The target is acylphosphatase: MMQCLHAFVSGRVQGVWFRQSTVETAVAHGLNGWVRNLDDGRVELMAKGNEHGLLQLEAWLSIGPKLATVAEVKSERLENTEEFDGFVII

The starting binder is a nanobody (VHH): EVQLVESGGGVVQPGGSLRLSCAASGFTLSDYLLYWYRQAAGIERELIAYINPQGKTGYVDSVKGRFTISRDNSENTMYLQMNSLRAEDTGLYYCARHNDDYPYYSPDLEEWAHWGQGTLVTVSS

Modelled complex:
């Protein structure tokens, strides 16, 4: 069953390869969606896929890439009928 | 050296409970992203629950409300409390810690985590 994960990541998460690493992680787990930097310093993402892939991505967001320091992950599961083509930075 | 040792598996009837333990050595357990995986016969290991350093937890839907992950920093031990067990919960249960030497986004299960040896849970009448 397809689900959506909507998440906000806080900490030292911009300028540290976070968005690109999110893309690579999401693709490795068969997820589609997007990731972006917010003006307030957070990273925001939307991911769509099966529950196991989404849980893997959600868990990974807690650590991020090597240069990141993740302070908080706020996430929720959503029902979303939007289709995504691949996983992209926006 | 990083080591993880699972215990607490066994045979239990449907509806029963078990508490799995994951004793850690070589690192401070509360500093890391920690996982419980299970492997049913004929299936690859699958993530069922995680706990991060800040205490945020996540679960797959099939165990949500029945399983609870926790940790005891004074004993350097992580737990999985399993209630209302079902036949489909039968499998080998592994705890794992993220491997600092591997990236953050590697799909290779064996390379991106340190694993215990597993503890067997059998749910049958």

The site centres on the target helix running from E51 to I63. The binder's framework meets its early turns, CDR2 covers the middle and a neighbouring strand, and CDR1 and CDR3 lie against the far end. Residues are numbered sequentially along each chain, not by an antibody scheme.

All structures and binding outcomes here are computed, not measured. Each variant is made from the running best, initially the starting design.

## Y50->V

Does the Y50->V variant improve binding to the target? No, a large regression is predicted. In CDR2, binder Y50 rests against target L55, E58 and A59. With valine, no reliable binding arrangement emerges, perhaps because its short, branched side chain cannot span that patch.

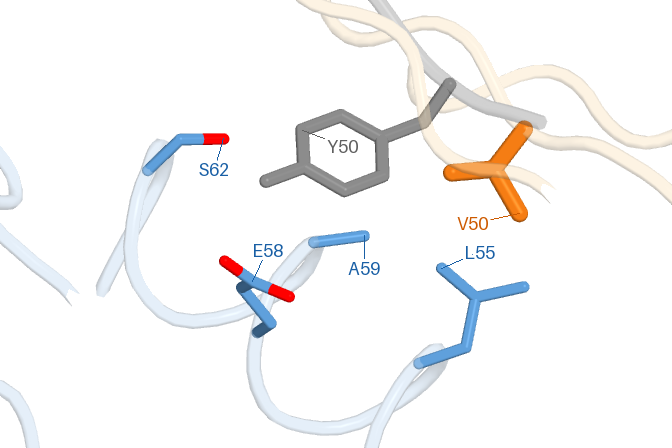
Y50->V, with the old side chain gray, the new one orange, and target L55, E58, A59 and S62 blue. Here and below, any dashes link polar atoms that lie close in one sampled model; the text counts only contacts that most of the models share.

## Y50->R

Does Y50->R leave affinity intact? No, predicted affinity drops sharply. Arginine could in principle pair with target E58, but the binder's placement becomes uncertain. An opposite charge seems a poor substitute for the ring.

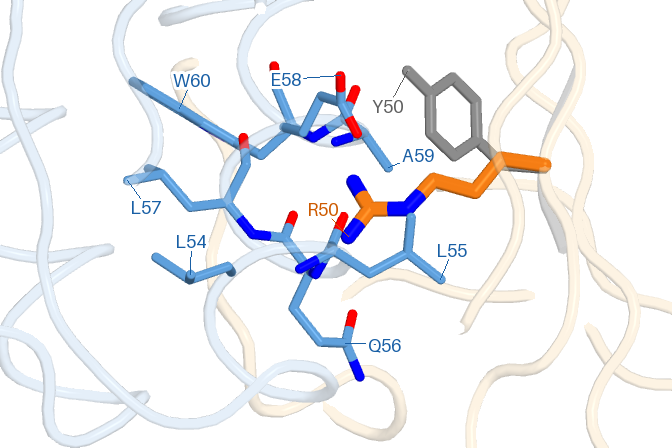
Y50->R overlaid on the earlier pose, near target L55, E58 and A59.

## Y50->K

What does Y50->K do to binding? It greatly weakens predicted binding, leaving no convincing complex. Lysine is long but thin and flexible, and probably cannot cover the helix as tyrosine does.

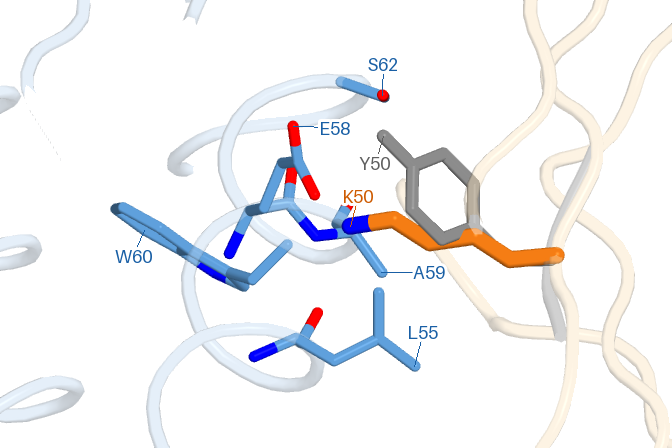
Y50->K overlaid on the earlier pose, beside target L55, E58, A59 and S62.

## Y104->W

Does the Y104->W variant hold the target more tightly? Seemingly not; its modelled grip stays similar. Binder Y104, in CDR3, lies against target W60 and P65, whereas tryptophan only grazes W60. This suggests that the original packing contributes little. The change is not kept.

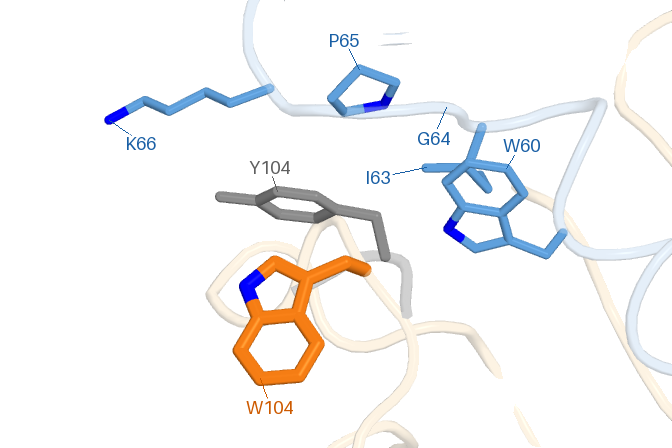
Y104->W near target W60, P65 and K66.

## Y50->D

Is the binder worse after Y50->D than the running best? Yes, it is predicted to bind far worse, and its position is unresolved. Aspartate removes the ring and may also repel target E58.

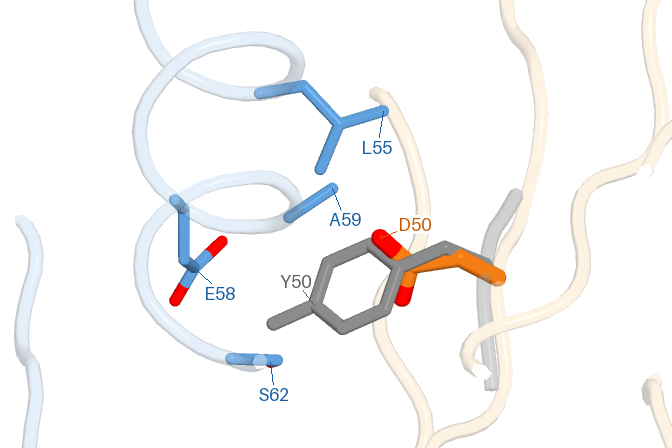
Y50->D overlaid on the earlier pose, with target L55, E58, A59 and S62.

## H98->Y

Could H98->Y improve affinity for the target? No, computed affinity is steady. Binder H98, in CDR3, leans on target I63. Tyrosine also reaches target W60, and binder K56 gains a hydrogen bond to the backbone of target V73. These additions bring no clear benefit, so histidine stays.

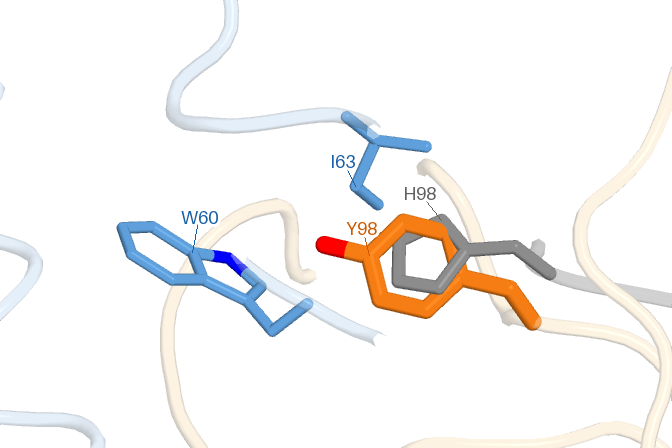
H98->Y beside target W60 and I63.

## Y50->N

Does the Y50->N variant represent an improvement? No, predicted binding is much poorer, with no dependable pose. Asparagine is neutral, so repulsion alone is unlikely to explain the aspartate result. Lost packing against the helix would account for both.

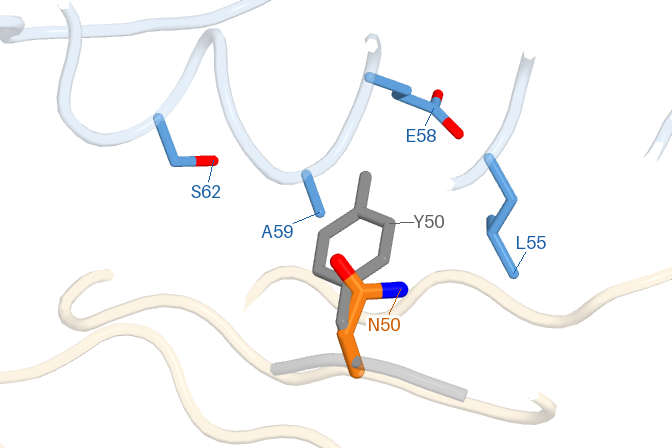
Y50->N overlaid on the earlier pose, near target L55, E58, A59 and S62.

## Y105->W

Does Y105->W preserve affinity? Yes, predicted affinity is about the same. Binder Y105, in CDR3, sits against target E24, while tryptophan meets target H29 and Q56 instead. The exchange appears even and is not carried forward.

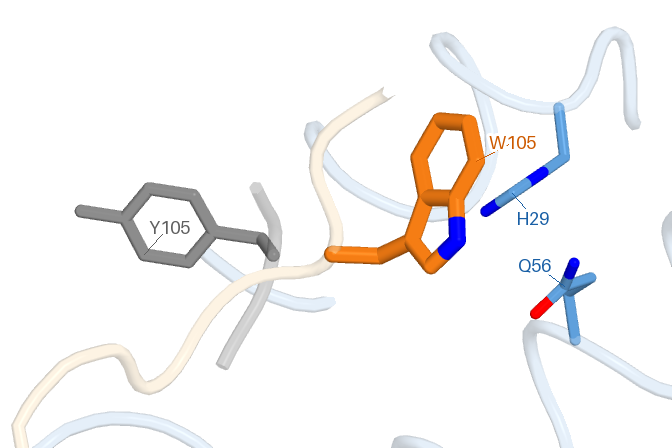
Y105->W near target H29 and Q56, with the old binder overlaid on the new pose.

## L33->F

What does L33->F do to binding? It severely weakens modelled binding. Binder L33, in CDR1, nestles against target A59 and I63. With phenylalanine the binder cannot be placed reliably, possibly because the rigid ring is too bulky for this spot. Leucine stays.

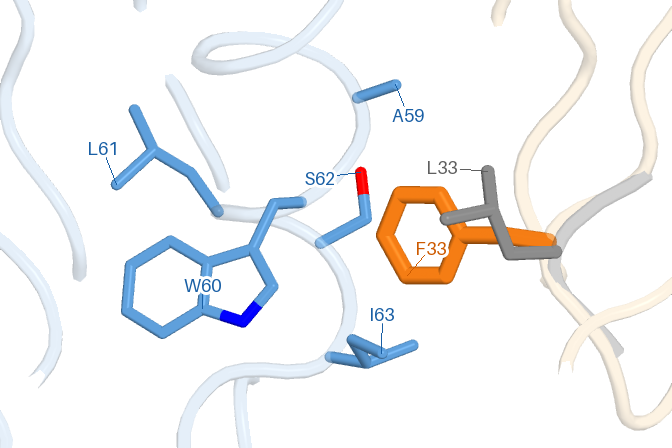
L33->F overlaid on the earlier pose, beside target A59, S62 and I63.

## P107->S

Does the P107->S variant hold on more tightly? Seemingly not; its predicted grip is similar. Neither residue makes lasting contact with the target from this CDR3 position, and any flexibility added by serine has little apparent effect. Proline is retained.

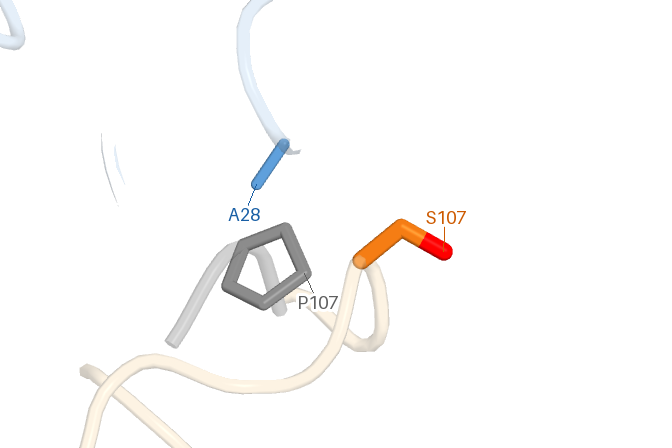
P107->S near target A28.

## L29->I

Is the L29->I variant a worse binder than the running best? No, it is expected to bind about equally well. This conservative CDR1 change lies away from the target both before and after, and is not adopted.

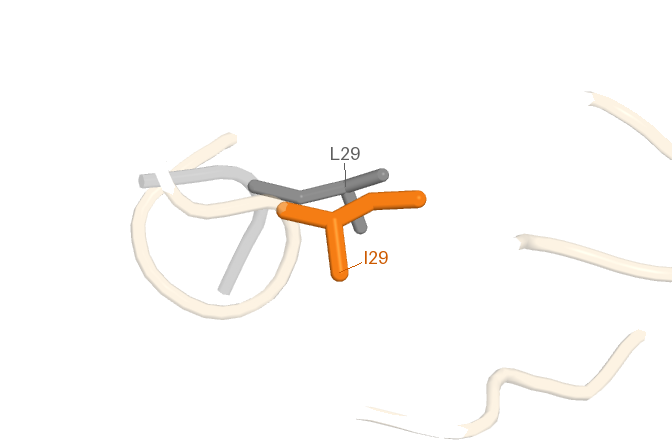
L29->I, with no target residue close enough to draw.

## Y50->L

Might Y50->L improve affinity? No, computed affinity falls steeply, and no trustworthy pose remains. Hydrophobicity alone seems insufficient against target L55, E58 and A59. Like the other replacements, leucine lacks tyrosine's flat, hydroxyl-tipped ring. The starting design remains the running best.

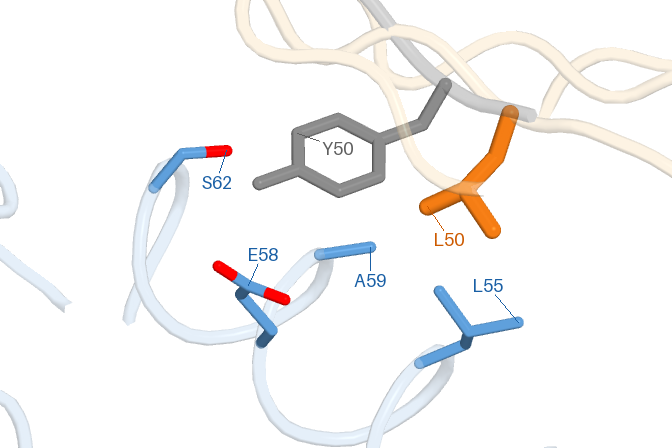
Y50->L beside target L55, E58, A59 and S62.

## Y104->Q

Does the Y104->Q variant represent an improvement in binding? Yes, an improvement is predicted. Packing against target W60 and P65 gives way to a hydrogen bond between the backbones of binder Q104 and target K66. That bond does not use the side chain, so the slimmer glutamine may help by letting the loop settle differently.

The binder also shifts. Its L33 meets target S62, its P107 meets target T25, and its Q54 hydrogen-bonds to the backbone of target A71. Meanwhile, binder Y37 loses its hydrogen bond to target Q56, and binder E46 and N52 stop packing against target H52 and S62, respectively. This variant becomes the running best.

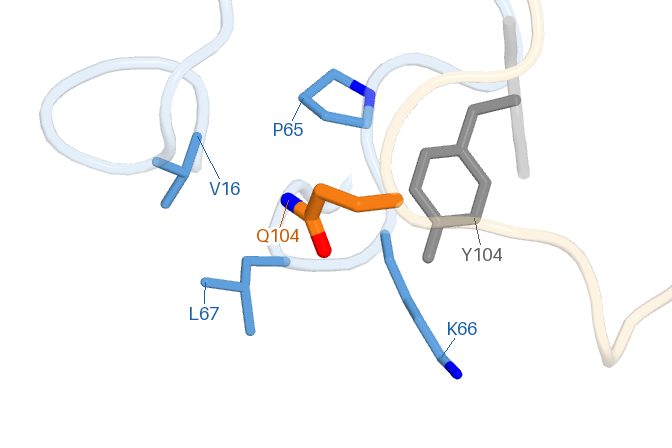
Y104->Q near target V16, P65, K66 and L67, with the old binder overlaid on the new pose.

## Y102->P

Does Y102->P leave affinity intact? Yes, modelled affinity holds. Binder Y102, in CDR3, rests on target I63 and hydrogen-bonds to the backbone of target G64, whereas proline merely brushes target I63 and K66. Binder Q54 and P107 also lose their contacts with target A71 and T25.

In possible compensation, binder N52 regains packing against target S62, and binder Q104 forms a backbone hydrogen bond with target S21. The change is not kept.

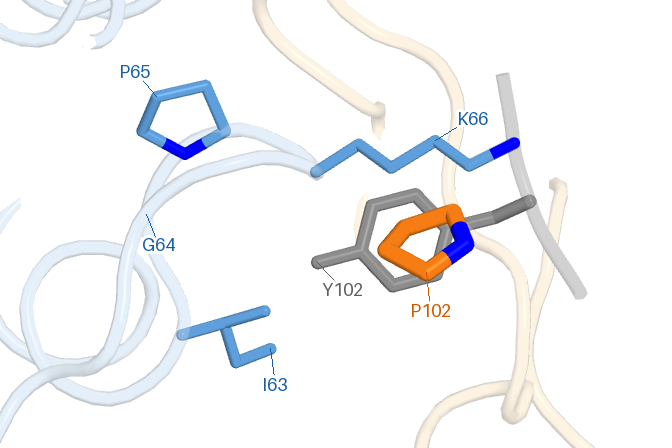
Y102->P beside target I63, G64, P65 and K66.

## Y102->R

What does Y102->R do to binding? It strengthens predicted binding. Arginine preserves the packing against target I63 and the hydrogen bond to the G64 backbone, and also bonds to the I63 backbone. Binder Q104 gains hydrogen bonds to the backbones of target V16 and L67.

The C-terminal end of a helix exposes carbonyl oxygens, which plausibly suit arginine's positive charge and hydrogen-bond donors. The change joins Y104->Q in the running best.

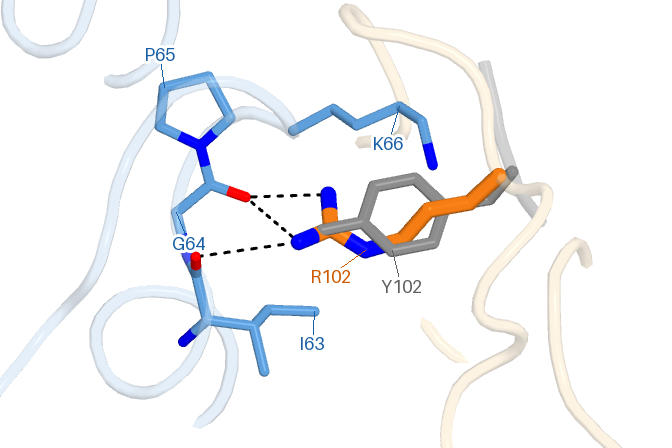
Y102->R beside target I63, G64, P65 and K66.

## D100->Q

Does the D100->Q variant hold the target more tightly? Seemingly not; its predicted grip loosens. Binder D100, in CDR3, only skims target K66, and glutamine makes no lasting contact.

The binder shifts, gaining framework contacts from its Y37, E46 and L47 to target Q56 or H52. It loses packing from its L33 and K56 to target S62 and E58, respectively, and its Q54 bond to target A71. Aspartate may help position the loop, but its faint direct contact does not explain the drop. D100 stays.

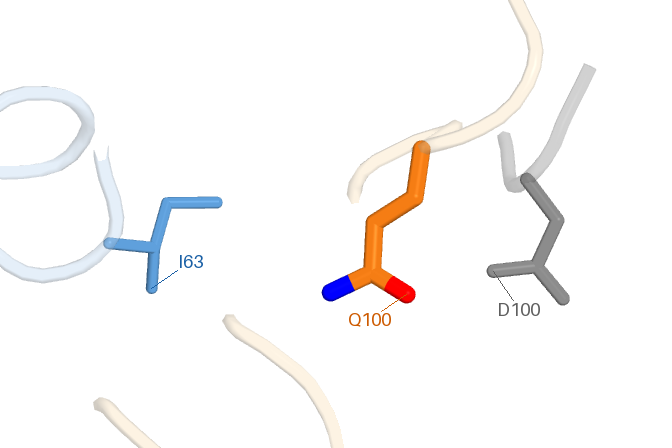
D100->Q near target I63, with the old binder overlaid on the new pose.

## D108->N

Is the binder worse after D108->N than the running best? No, it is predicted to bind about the same. Either residue at this CDR3 position just grazes target H29, so the charge appears to matter little. The change is not adopted.

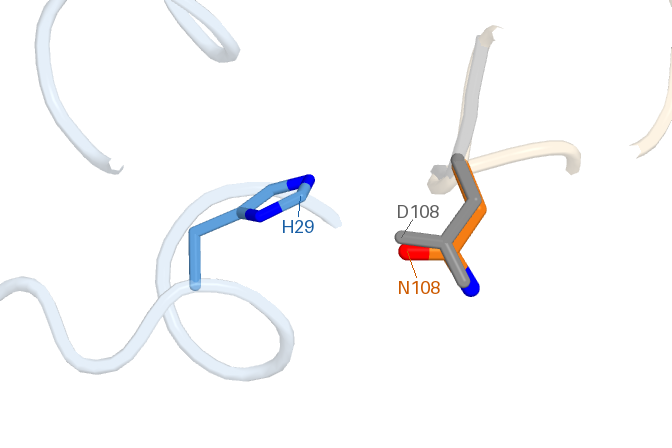
D108->N near target H29.

## The resulting design

The overall best carries Y102->R/Y104->Q and is predicted to bind far better than the starting design, with a confidently modelled interface.

Its sequence is: EVQLVESGGGVVQPGGSLRLSCAASGFTLSDYLLYWYRQAAGIERELIAYINPQGKTGYVDSVKGRFTISRDNSENTMYLQMNSLRAEDTGLYYCARHNDDRPQYSPDLEEWAHWGQGTLVTVSS

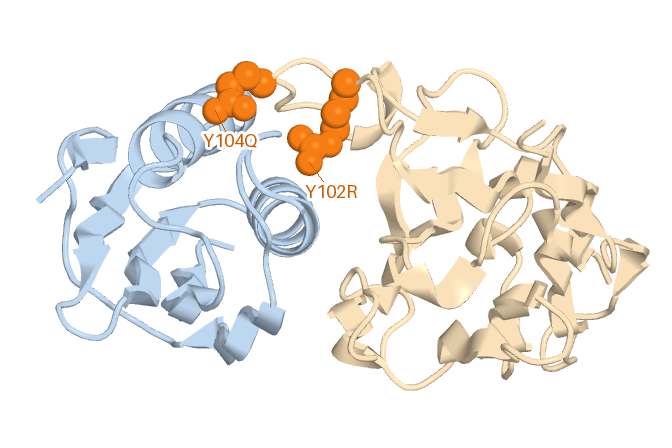
The whole final complex, with the target pale blue, the binder pale orange, and the side chains from Y102->R/Y104->Q as orange spheres.

## What this target wants

Along the target's central helix, the predictions favor closely fitted packing: tyrosine at binder position 50 against target L55, E58 and A59, and leucine at binder position 33 against target A59, S62 and I63. Around them, binder L47 and L109 add nonpolar contact, binder N52 hydrogen-bonds to target S62, and binder K56 forms a salt bridge with target E58, although no variant tests these supporting residues.

At the helix's end and in the nearby loops, the predictions favor hydrogen bonds to the target backbone, made by long polar residues in CDR3. Binder R102 engages target I63 and G64, while binder Q104 engages target V16, K66 and L67.

The predictions argue against aliphatic, charged or small polar replacements for binder Y50, though other aromatics there are untested. They also disfavor phenylalanine at binder position 33 and glutamine in place of binder D100. Larger rings at binder positions 98, 104 and 105 are tolerated in the starting design, but bring no predicted gain.